Editing a nanobody against a bacterial zinc finger protein

The target was a bacterial zinc finger CHC2-type domain-containing protein.

Target sequence: MIEAPWTDAQVENLNRWQQSGHVHPFTCPNHHDASRVLIAKPDGWHCPGCEYTQTWAHAGMVLGPPPDPFQGLRR

Starting nanobody, numbered sequentially along the chain: QVQLQESGGGLVQAGGSLRLSCAASGNIDSNYSGGWYRQAPGKEREFVASITRGGNANYADSVKGRFTISRDNAKNTVYLQMNSLKPEDTAVYYCAVIVWSRYEPGTYDAYWGQGTQVTVSS

Predicted complex (target, then binder):
């Protein structure tokens, strides 16, 4: 895991993960009607719908999302 | 466990249209990429189209401009609208989905439908 504070490049990659449209985004554990998709800032994850924050990220996420593997599927 | 059911295949004359549906059931929500592959007799299976959770679509060059992929997240269903069909589009069409893990970031499971025959006569 990678503890905040994060560099600008890490923040950008984390938000690319959340906005990629294919990987499962990191979400707030609290139940509420507003978006639960966390937003990365230099000091950590922030929920747009409540006060939830988290100061660490999975190390692989700070590199940005993998490409969508659909075109490489084998059965 | 996810189950996929294709429908909408059949026989159509060249220049015609068909709409394929792929309904996903089981332990699934909208966090998947879905799409279609096809396999014609004597050929290898090929990518046709895909659509991500966020709605980004990709197409094989051979179908661009003729086929449109879409999804209905409330029904967990992926659609392939096939227009201006040609005899070379004749194949078994397989739905597939990639279900992304919420627990192990960047990992996924893949699921396949049984296939539906599309036959385009001249």
């Amino acid at each position: 895991m990678i503890e905040a504070p994060w560099t600008d490049a890490q923040v950008e990659n984390l938000n690319r993960w959340q906005q990629s449209g294919h990987v499962h985004p990191f979400t707030c554990p609290n139940h509420h009607d507003a978006s639960r998709v966390l937003i990365a800032k230099p000091d950590g994850w922030h929920c747009p719908g409540c006060e939830y924050t988290q100061t660490w990220a999975h190390a692989g996420m700070v590199l940005g999302p993998p490409p969508d593997p659909f075109q490489g599927l084998r059965r | 466990q996810v189950q996929l059911q294709e429908s909408g295949g059949g026989l159509v004359q060249a220049g015609g249209s068909l709409r394929l549906s792929c309904a996903a059931s089981g332990n699934i929500d909208s966090n998947y990429s879905g799409g279609w592959y096809r396999q014609a007799p004597g050929k290898e299976r090929e990518f046709v189209a895909s659509i991500t959770r966020g709605g980004n679509a990709n197409y094989a060059d051979s179908v661009k401009g003729r086929f449109t992929i879409s999804r209905d997240n409330a029904k967990n269903t992926v659609y392939l609208q096939m227009n201006s069909l040609k005899p070379e589009d004749t194949a078994v069409y397989y739905c597939a989905v990639i279900v992304w893990s919420r627990y192990e970031p960047g990992t996924y499971d893949a699921y396949w439908g049984q296939g539906t025959q599309v036959t385009v006569s001249s």

Every structure and every judgment of binding here came from prediction, not measurement.

The first step changed the binder's asparagine 31 to serine, glycine 54 to arginine and tryptophan 100 to tyrosine, and the model expected binding to rise. In CDR1, Ser31 gave up a hydrogen bond to the target's His24, which the binder's Asp29 now supplied. In CDR2, Arg54 traded a backbone hydrogen bond with target Gly21 for a bond to the backbone of Gln19. In CDR3, Tyr100 lost tryptophan's bond to the target's His22 backbone and its contact with Pro66, but reached His24. No edit could be credited alone. This variant became the template, the design on which further edits were made.

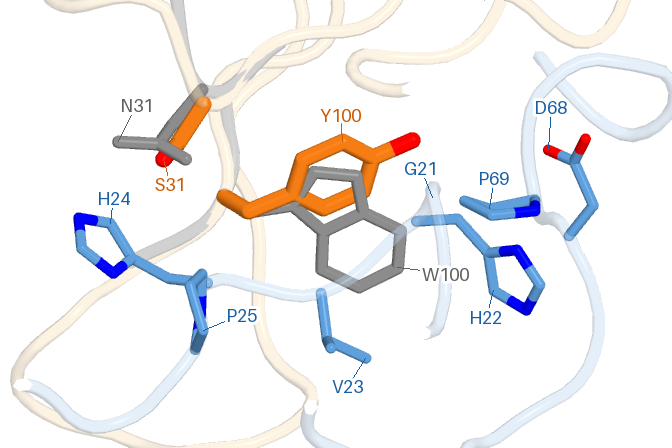
Tryptophan 100 to tyrosine and asparagine 31 to serine near target His22, Val23 and His24, with old side chains gray, new ones orange and target residues blue. Each close-up shows one of several predicted models, with close polar atoms joined by dashes; the discussion ignores those that don't recur across predictions.

The next step changed serine 31 to histidine, and our model estimated that this diminished binding. The larger ring added the target's Pro25 to the existing His24 contact, but the binder's Arg53 lost a hydrogen bond to the target's Ser20 backbone. That loss may have outweighed the gain. The template was kept.

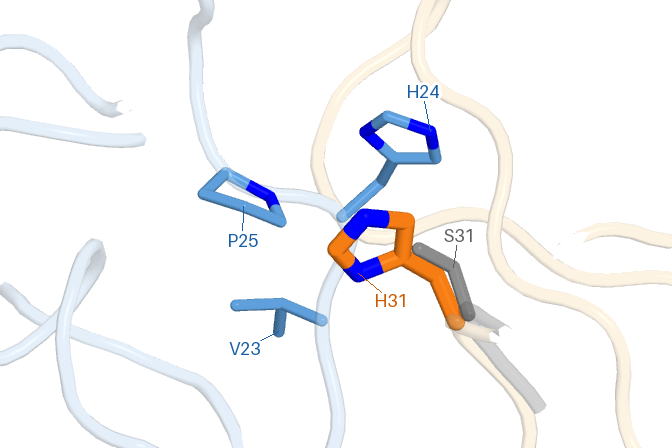
Serine 31 to histidine beside target His24 and Pro25.

Serine 31 to histidine was then combined with threonine 52 to asparagine and alanine 110 to valine. For binding the target, the set was predicted to be beneficial. His31 again met target His24 and Pro25, while Asn52 lay against Gly21 as threonine had. In CDR3, Ala110 had only grazed the target's Leu73, whereas the larger valine rested against it, a favorable pairing of nonpolar groups. Since histidine alone had hurt, the gain probably depended on one or both of its companions. All three edits entered the template.

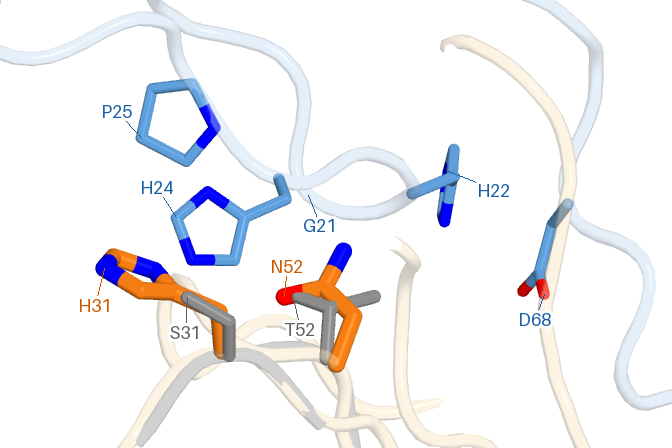
Serine 31 to histidine and threonine 52 to asparagine near target Gly21, His24 and Pro25.

Serine 50 to arginine, isoleucine 98 to aspartate and tyrosine 100 to arginine came next, and the computed verdict was strongly destabilizing for binding. The model could not place this binder reliably. In the template, Ser50 in CDR2 touched the target's Phe70, Ile98 in CDR3 sat against Pro69, Phe70 and Leu73, and Tyr100 covered His22, Val23 and His24. Burying charges against these largely nonpolar surfaces would probably be costly. The edits were discarded.

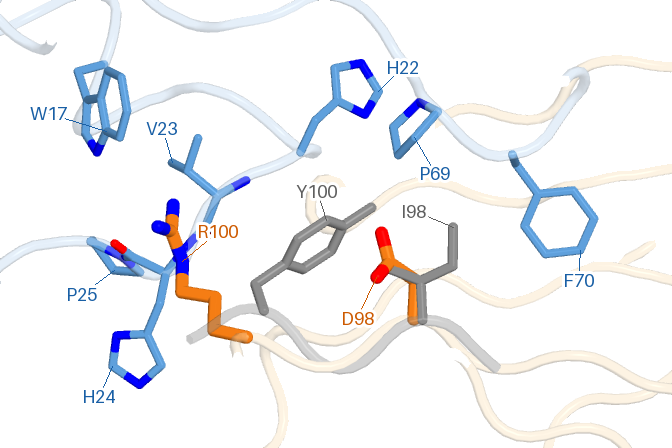
Isoleucine 98 to aspartate and tyrosine 100 to arginine, laid onto the template's pose near target His22, Val23, Pro69 and Phe70.

Changing arginine 53 to serine, in CDR2, was expected to make binding tighter. Arginine had hydrogen-bonded to the target's backbone at Gln18, Ser20, Gly21 and Val23, and touched Pro25. Serine engaged only Gly21, while the neighboring binder residue Asn52 picked up a bond to the Ser20 backbone. A short polar side chain may have let the loop settle without the cost of immobilizing a long, flexible one. Ser53 joined the template.

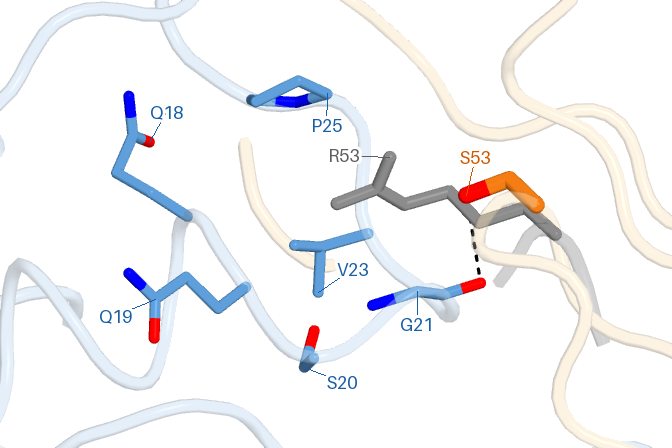
Arginine 53 to serine beside target Ser20, Gly21 and Val23.

For histidine 31 to lysine, serine 53 to tyrosine and tyrosine 100 to tryptophan together, the model expected binding to fall. Lys31 kept histidine's contacts. Tyr53 spread onto target His22 and Val23, and Trp100 regained the His22 backbone bond and reached Pro66 and Pro69. However, the binder's Asn52 lost its bond to target Ser20, and Arg54 no longer lay against Gln19. The larger rings may have gained surface at the expense of CDR2's fit. The template stood.

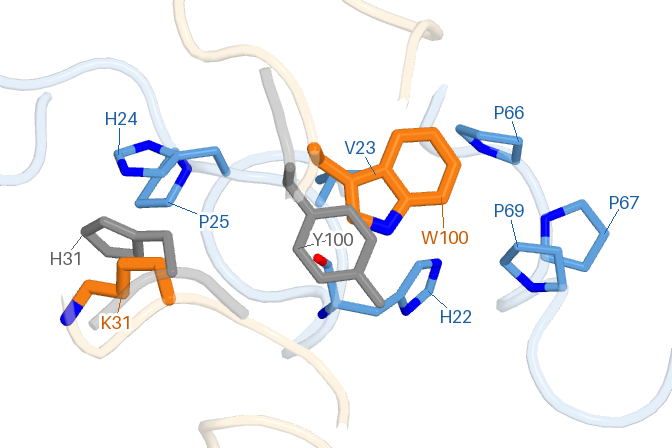
Tyrosine 100 to tryptophan and histidine 31 to lysine near target His22, His24, Pro25 and Pro69.

The following step changed arginine 54 to glycine, serine 101 to glycine and glycine 106 to leucine, and our model estimated that these reduced binding. Gly54 lost arginine's hold on target Gln19 and scarcely met Gly21. In CDR3, position 101 remained at the fringe of target His24, while Leu106 gained contact with Trp17 and Pro66. The lost Gln19 bond was a plausible cost, though it was not isolated. None of the edits was retained.

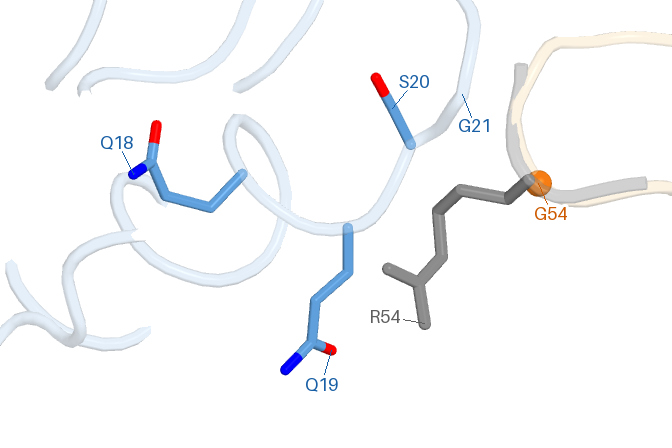
Arginine 54 to glycine beside target Gln19 and Gly21.

Aspartate 29 to isoleucine, serine 50 to glycine and arginine 54 to glycine were together predicted to be highly detrimental to binding. No dependable complex emerged. The edits removed side chains that had hydrogen-bonded to target His24, touched Phe70 and engaged Gln19, respectively. Because Gly54 had allowed a complex in the preceding step, the other edits probably contributed to the collapse. The template was unchanged.

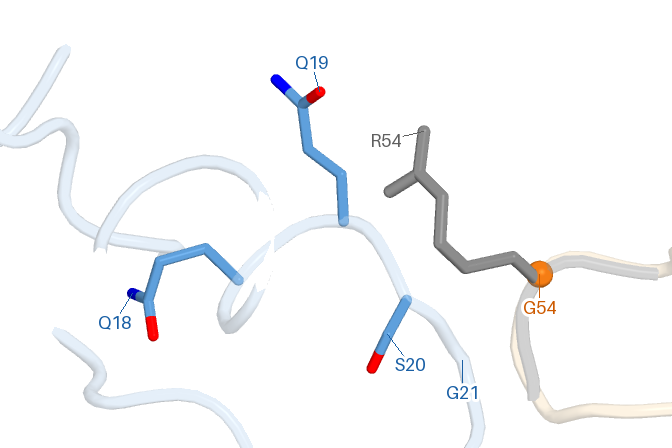
Arginine 54 to glycine, laid onto the template's pose near target Gln19 and Gly21.

The next variant carried serine 53 to glutamine, arginine 54 to leucine and tyrosine 100 to phenylalanine, and the prediction classed it as destabilizing for binding. Gln53 bonded to the target's backbone at Gly21 and Val23, and Phe100 kept tyrosine's contacts while adding Pro69. Leu54, whose side chain cannot form hydrogen bonds, lost target Gln19. The binder's bonds from Asp29 to His24 and from Asn52 to Ser20 also disappeared. This thinner polar network probably accounted for the decline, and the variant was dropped.

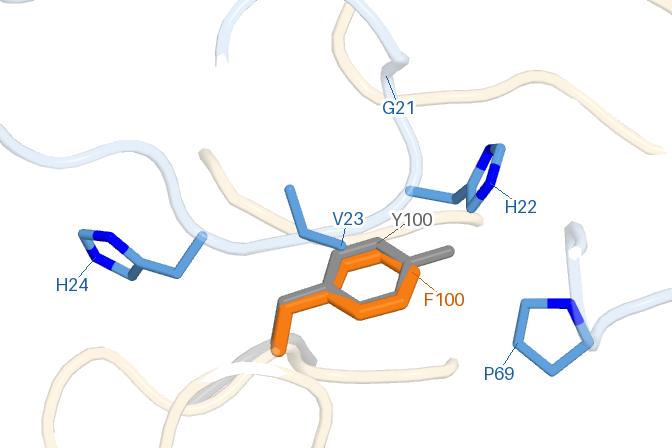
Tyrosine 100 to phenylalanine near target His22, Val23, His24 and Pro69.

Introducing histidine 31 to lysine, glycine 34 to serine and isoleucine 98 to leucine was expected to make binding weaker. The edited positions kept their target partners: His24 and Pro25 for Lys31, a marginal touch of Phe70 for Ser34 in CDR1, and Pro69, Phe70 and Leu73 for Leu98. The costs may have been indirect, since the binder's Asp29 lost its bond to His24 and its framework Arg45 came near the target's like-charged Arg75. The template was kept.

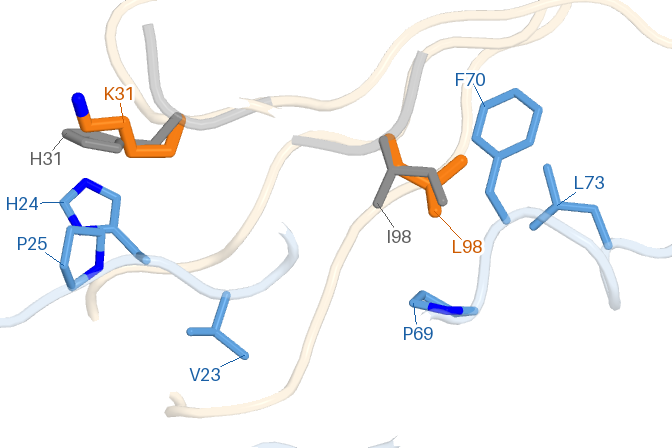
Isoleucine 98 to leucine and histidine 31 to lysine near target His24, Pro25, Phe70 and Leu73.

For asparagine 52 to threonine, isoleucine 98 to phenylalanine and tyrosine 100 to methionine, the model expected binding to fall sharply. It found no convincing placement. Threonine 52 had been tolerated in earlier designs, which pointed toward the CDR3 edits. Phenylalanine may have been too bulky for the space beside target Pro69, Phe70 and Leu73, and methionine offered no ring to set against His22 and His24. The edits were rejected.

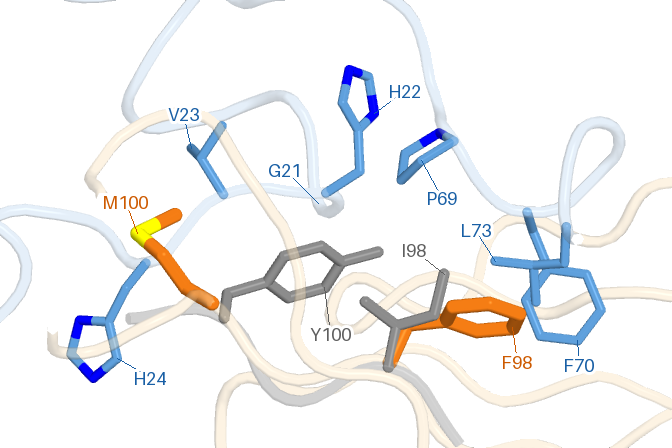
Isoleucine 98 to phenylalanine and tyrosine 100 to methionine, laid onto the template's pose near target His22, His24, Phe70 and Leu73.

Another step changed glycine 35 to leucine, tyrosine 100 to phenylalanine and arginine 102 to leucine, and our model estimated that these greatly diminished binding. The complex could not be modelled with confidence. In the template, Gly35 at the end of CDR1 lay just beside target Phe70, and Arg102 in CDR3 leaned on His24. Phe100 had previously preserved its contacts, so the leucines were the likelier causes. The template stayed.

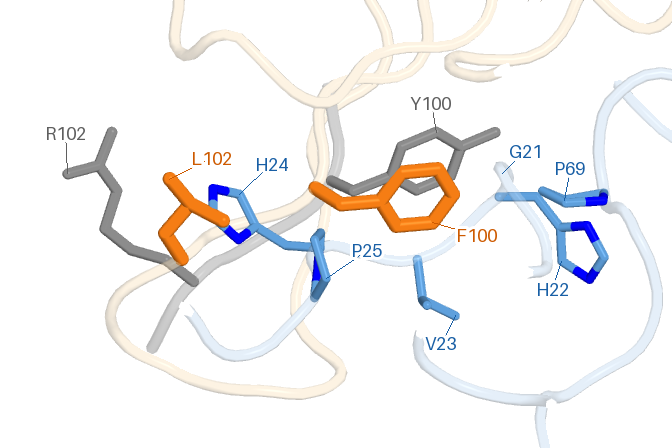
Tyrosine 100 to phenylalanine and arginine 102 to leucine, laid onto the template's pose near target His22, Val23 and His24.

Tyrosine 100 to alanine, made alone, was predicted to be severely detrimental to binding. Alanine still touched target Val23 and His24 but no longer reached His22. A methyl group covers far less surface than a ring, which suggested that this stretch of the target needed a broad partner. Tyr100 was retained.

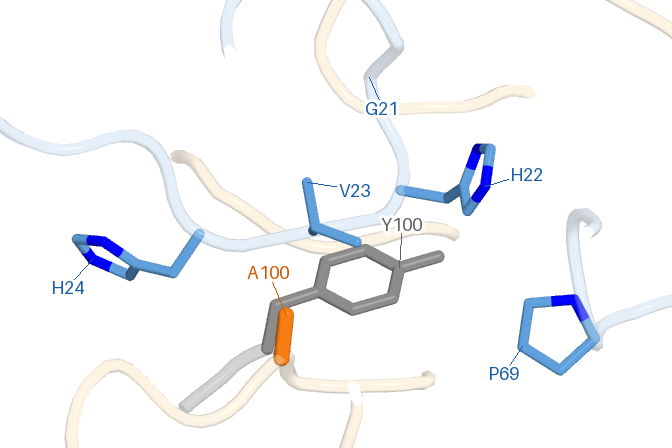
Tyrosine 100 to alanine beside target His22, Val23 and His24.

Glycine 106 to leucine was then tried by itself, and the computed verdict was destabilizing for binding. Glycine had hardly reached target Trp17, whereas leucine contacted both Trp17 and Pro66, so the contacts did not explain the result. Glycine may have allowed a CDR3 backbone shape that leucine disfavors. It remained in the template.

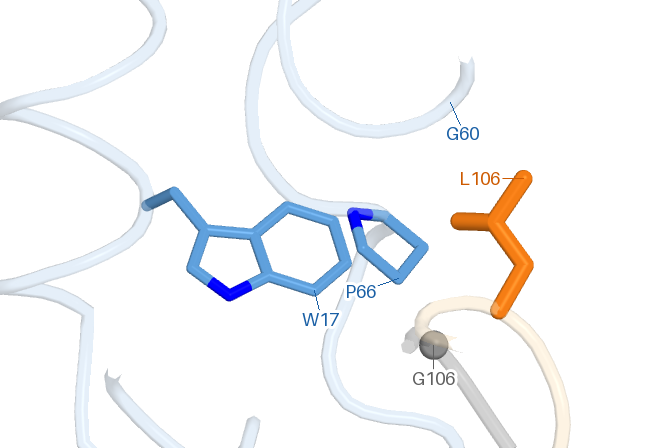
Glycine 106 to leucine near target Trp17 and Pro66.

Changing only glycine 35 to leucine was expected to make binding much weaker. The model again gave no trustworthy complex, so this edit was sufficient to account for the earlier collapse that included it. Glycine probably left room for the target's Phe70 or for neighboring binder side chains, and leucine would crowd that space. The edit was discarded.

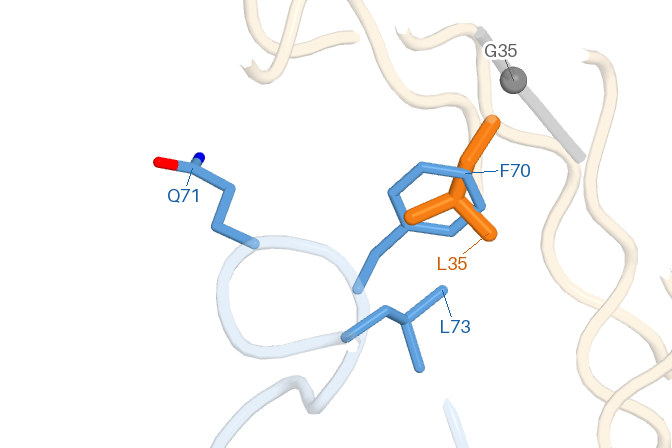
Glycine 35 to leucine, laid onto the template's pose near target Phe70.

For asparagine 52 to serine, asparagine 58 to isoleucine and serine 101 to aspartate, the model expected binding to drop steeply. Ser52 still touched target Gly21 but lost the Ser20 backbone bond, and the binder's Asp29 lost its bond to His24. Ile58 in CDR2 stayed peripheral to target Asp68 and Gln71, as did Asp101 to His24. The lost bonds probably mattered, but did not fully explain so large a decline. The template was kept.

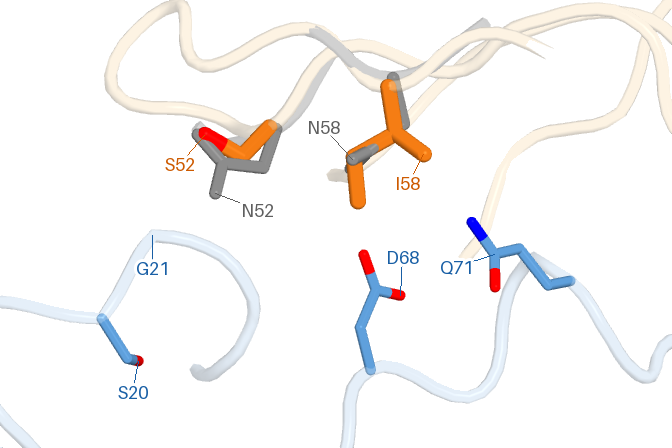
Asparagine 52 to serine and asparagine 58 to isoleucine near target Ser20, Gly21, Asp68 and Gln71.

The best design was therefore the template formed when arginine 53 became serine. It differed from the start by His31, Asn52, Ser53, Arg54, Tyr100 and Val110, and its predicted binding was far better, with a confidently modelled interface.

Final sequence: QVQLQESGGGLVQAGGSLRLSCAASGNIDSHYSGGWYRQAPGKEREFVASINSRGNANYADSVKGRFTISRDNAKNTVYLQMNSLKPEDTAVYYCAVIVYSRYEPGTYDVYWGQGTQVTVSS

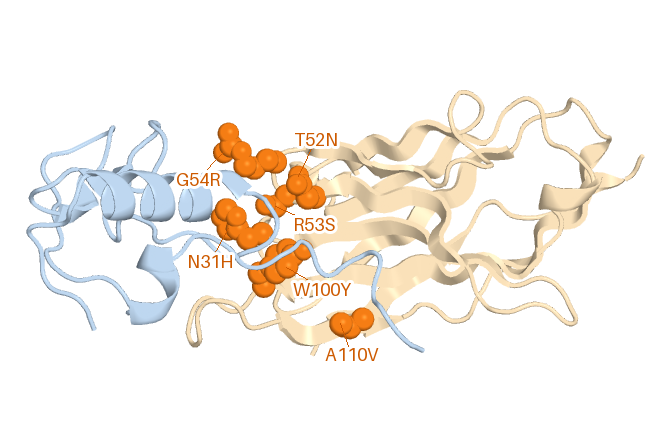
The final complex, with the target pale blue, the binder pale orange and side chains that differ from the start shown as orange spheres.

The predictions favored a binder that held two regions of the target. The first, Pro69, Phe70 and Leu73, suited close nonpolar contact from the binder's Ala96, Ile98 and Val110 and its framework aromatics Tyr37, Phe47 and Trp112. Tyr37 also hydrogen-bonded to the target's backbone there, and Gly35 appeared to preserve necessary space. The second, Gln19 to Pro25, suited polar partners for its exposed backbone: Asn52, a small Ser53 and Arg54. It also favored an aromatic ring at binder position 100, with tyrosine in the best design, and a hydrogen bond from Asp29 to target His24.

The predictions argued against bulk at binder positions 35 and 106 and against shrinking position 100. Less directly, since those edits came in groups, they disfavored charge or extra bulk near target Phe70 and the loss of hydrogen bonds to Gln19, Ser20 and His24. Additional contacts did not by themselves improve predicted binding.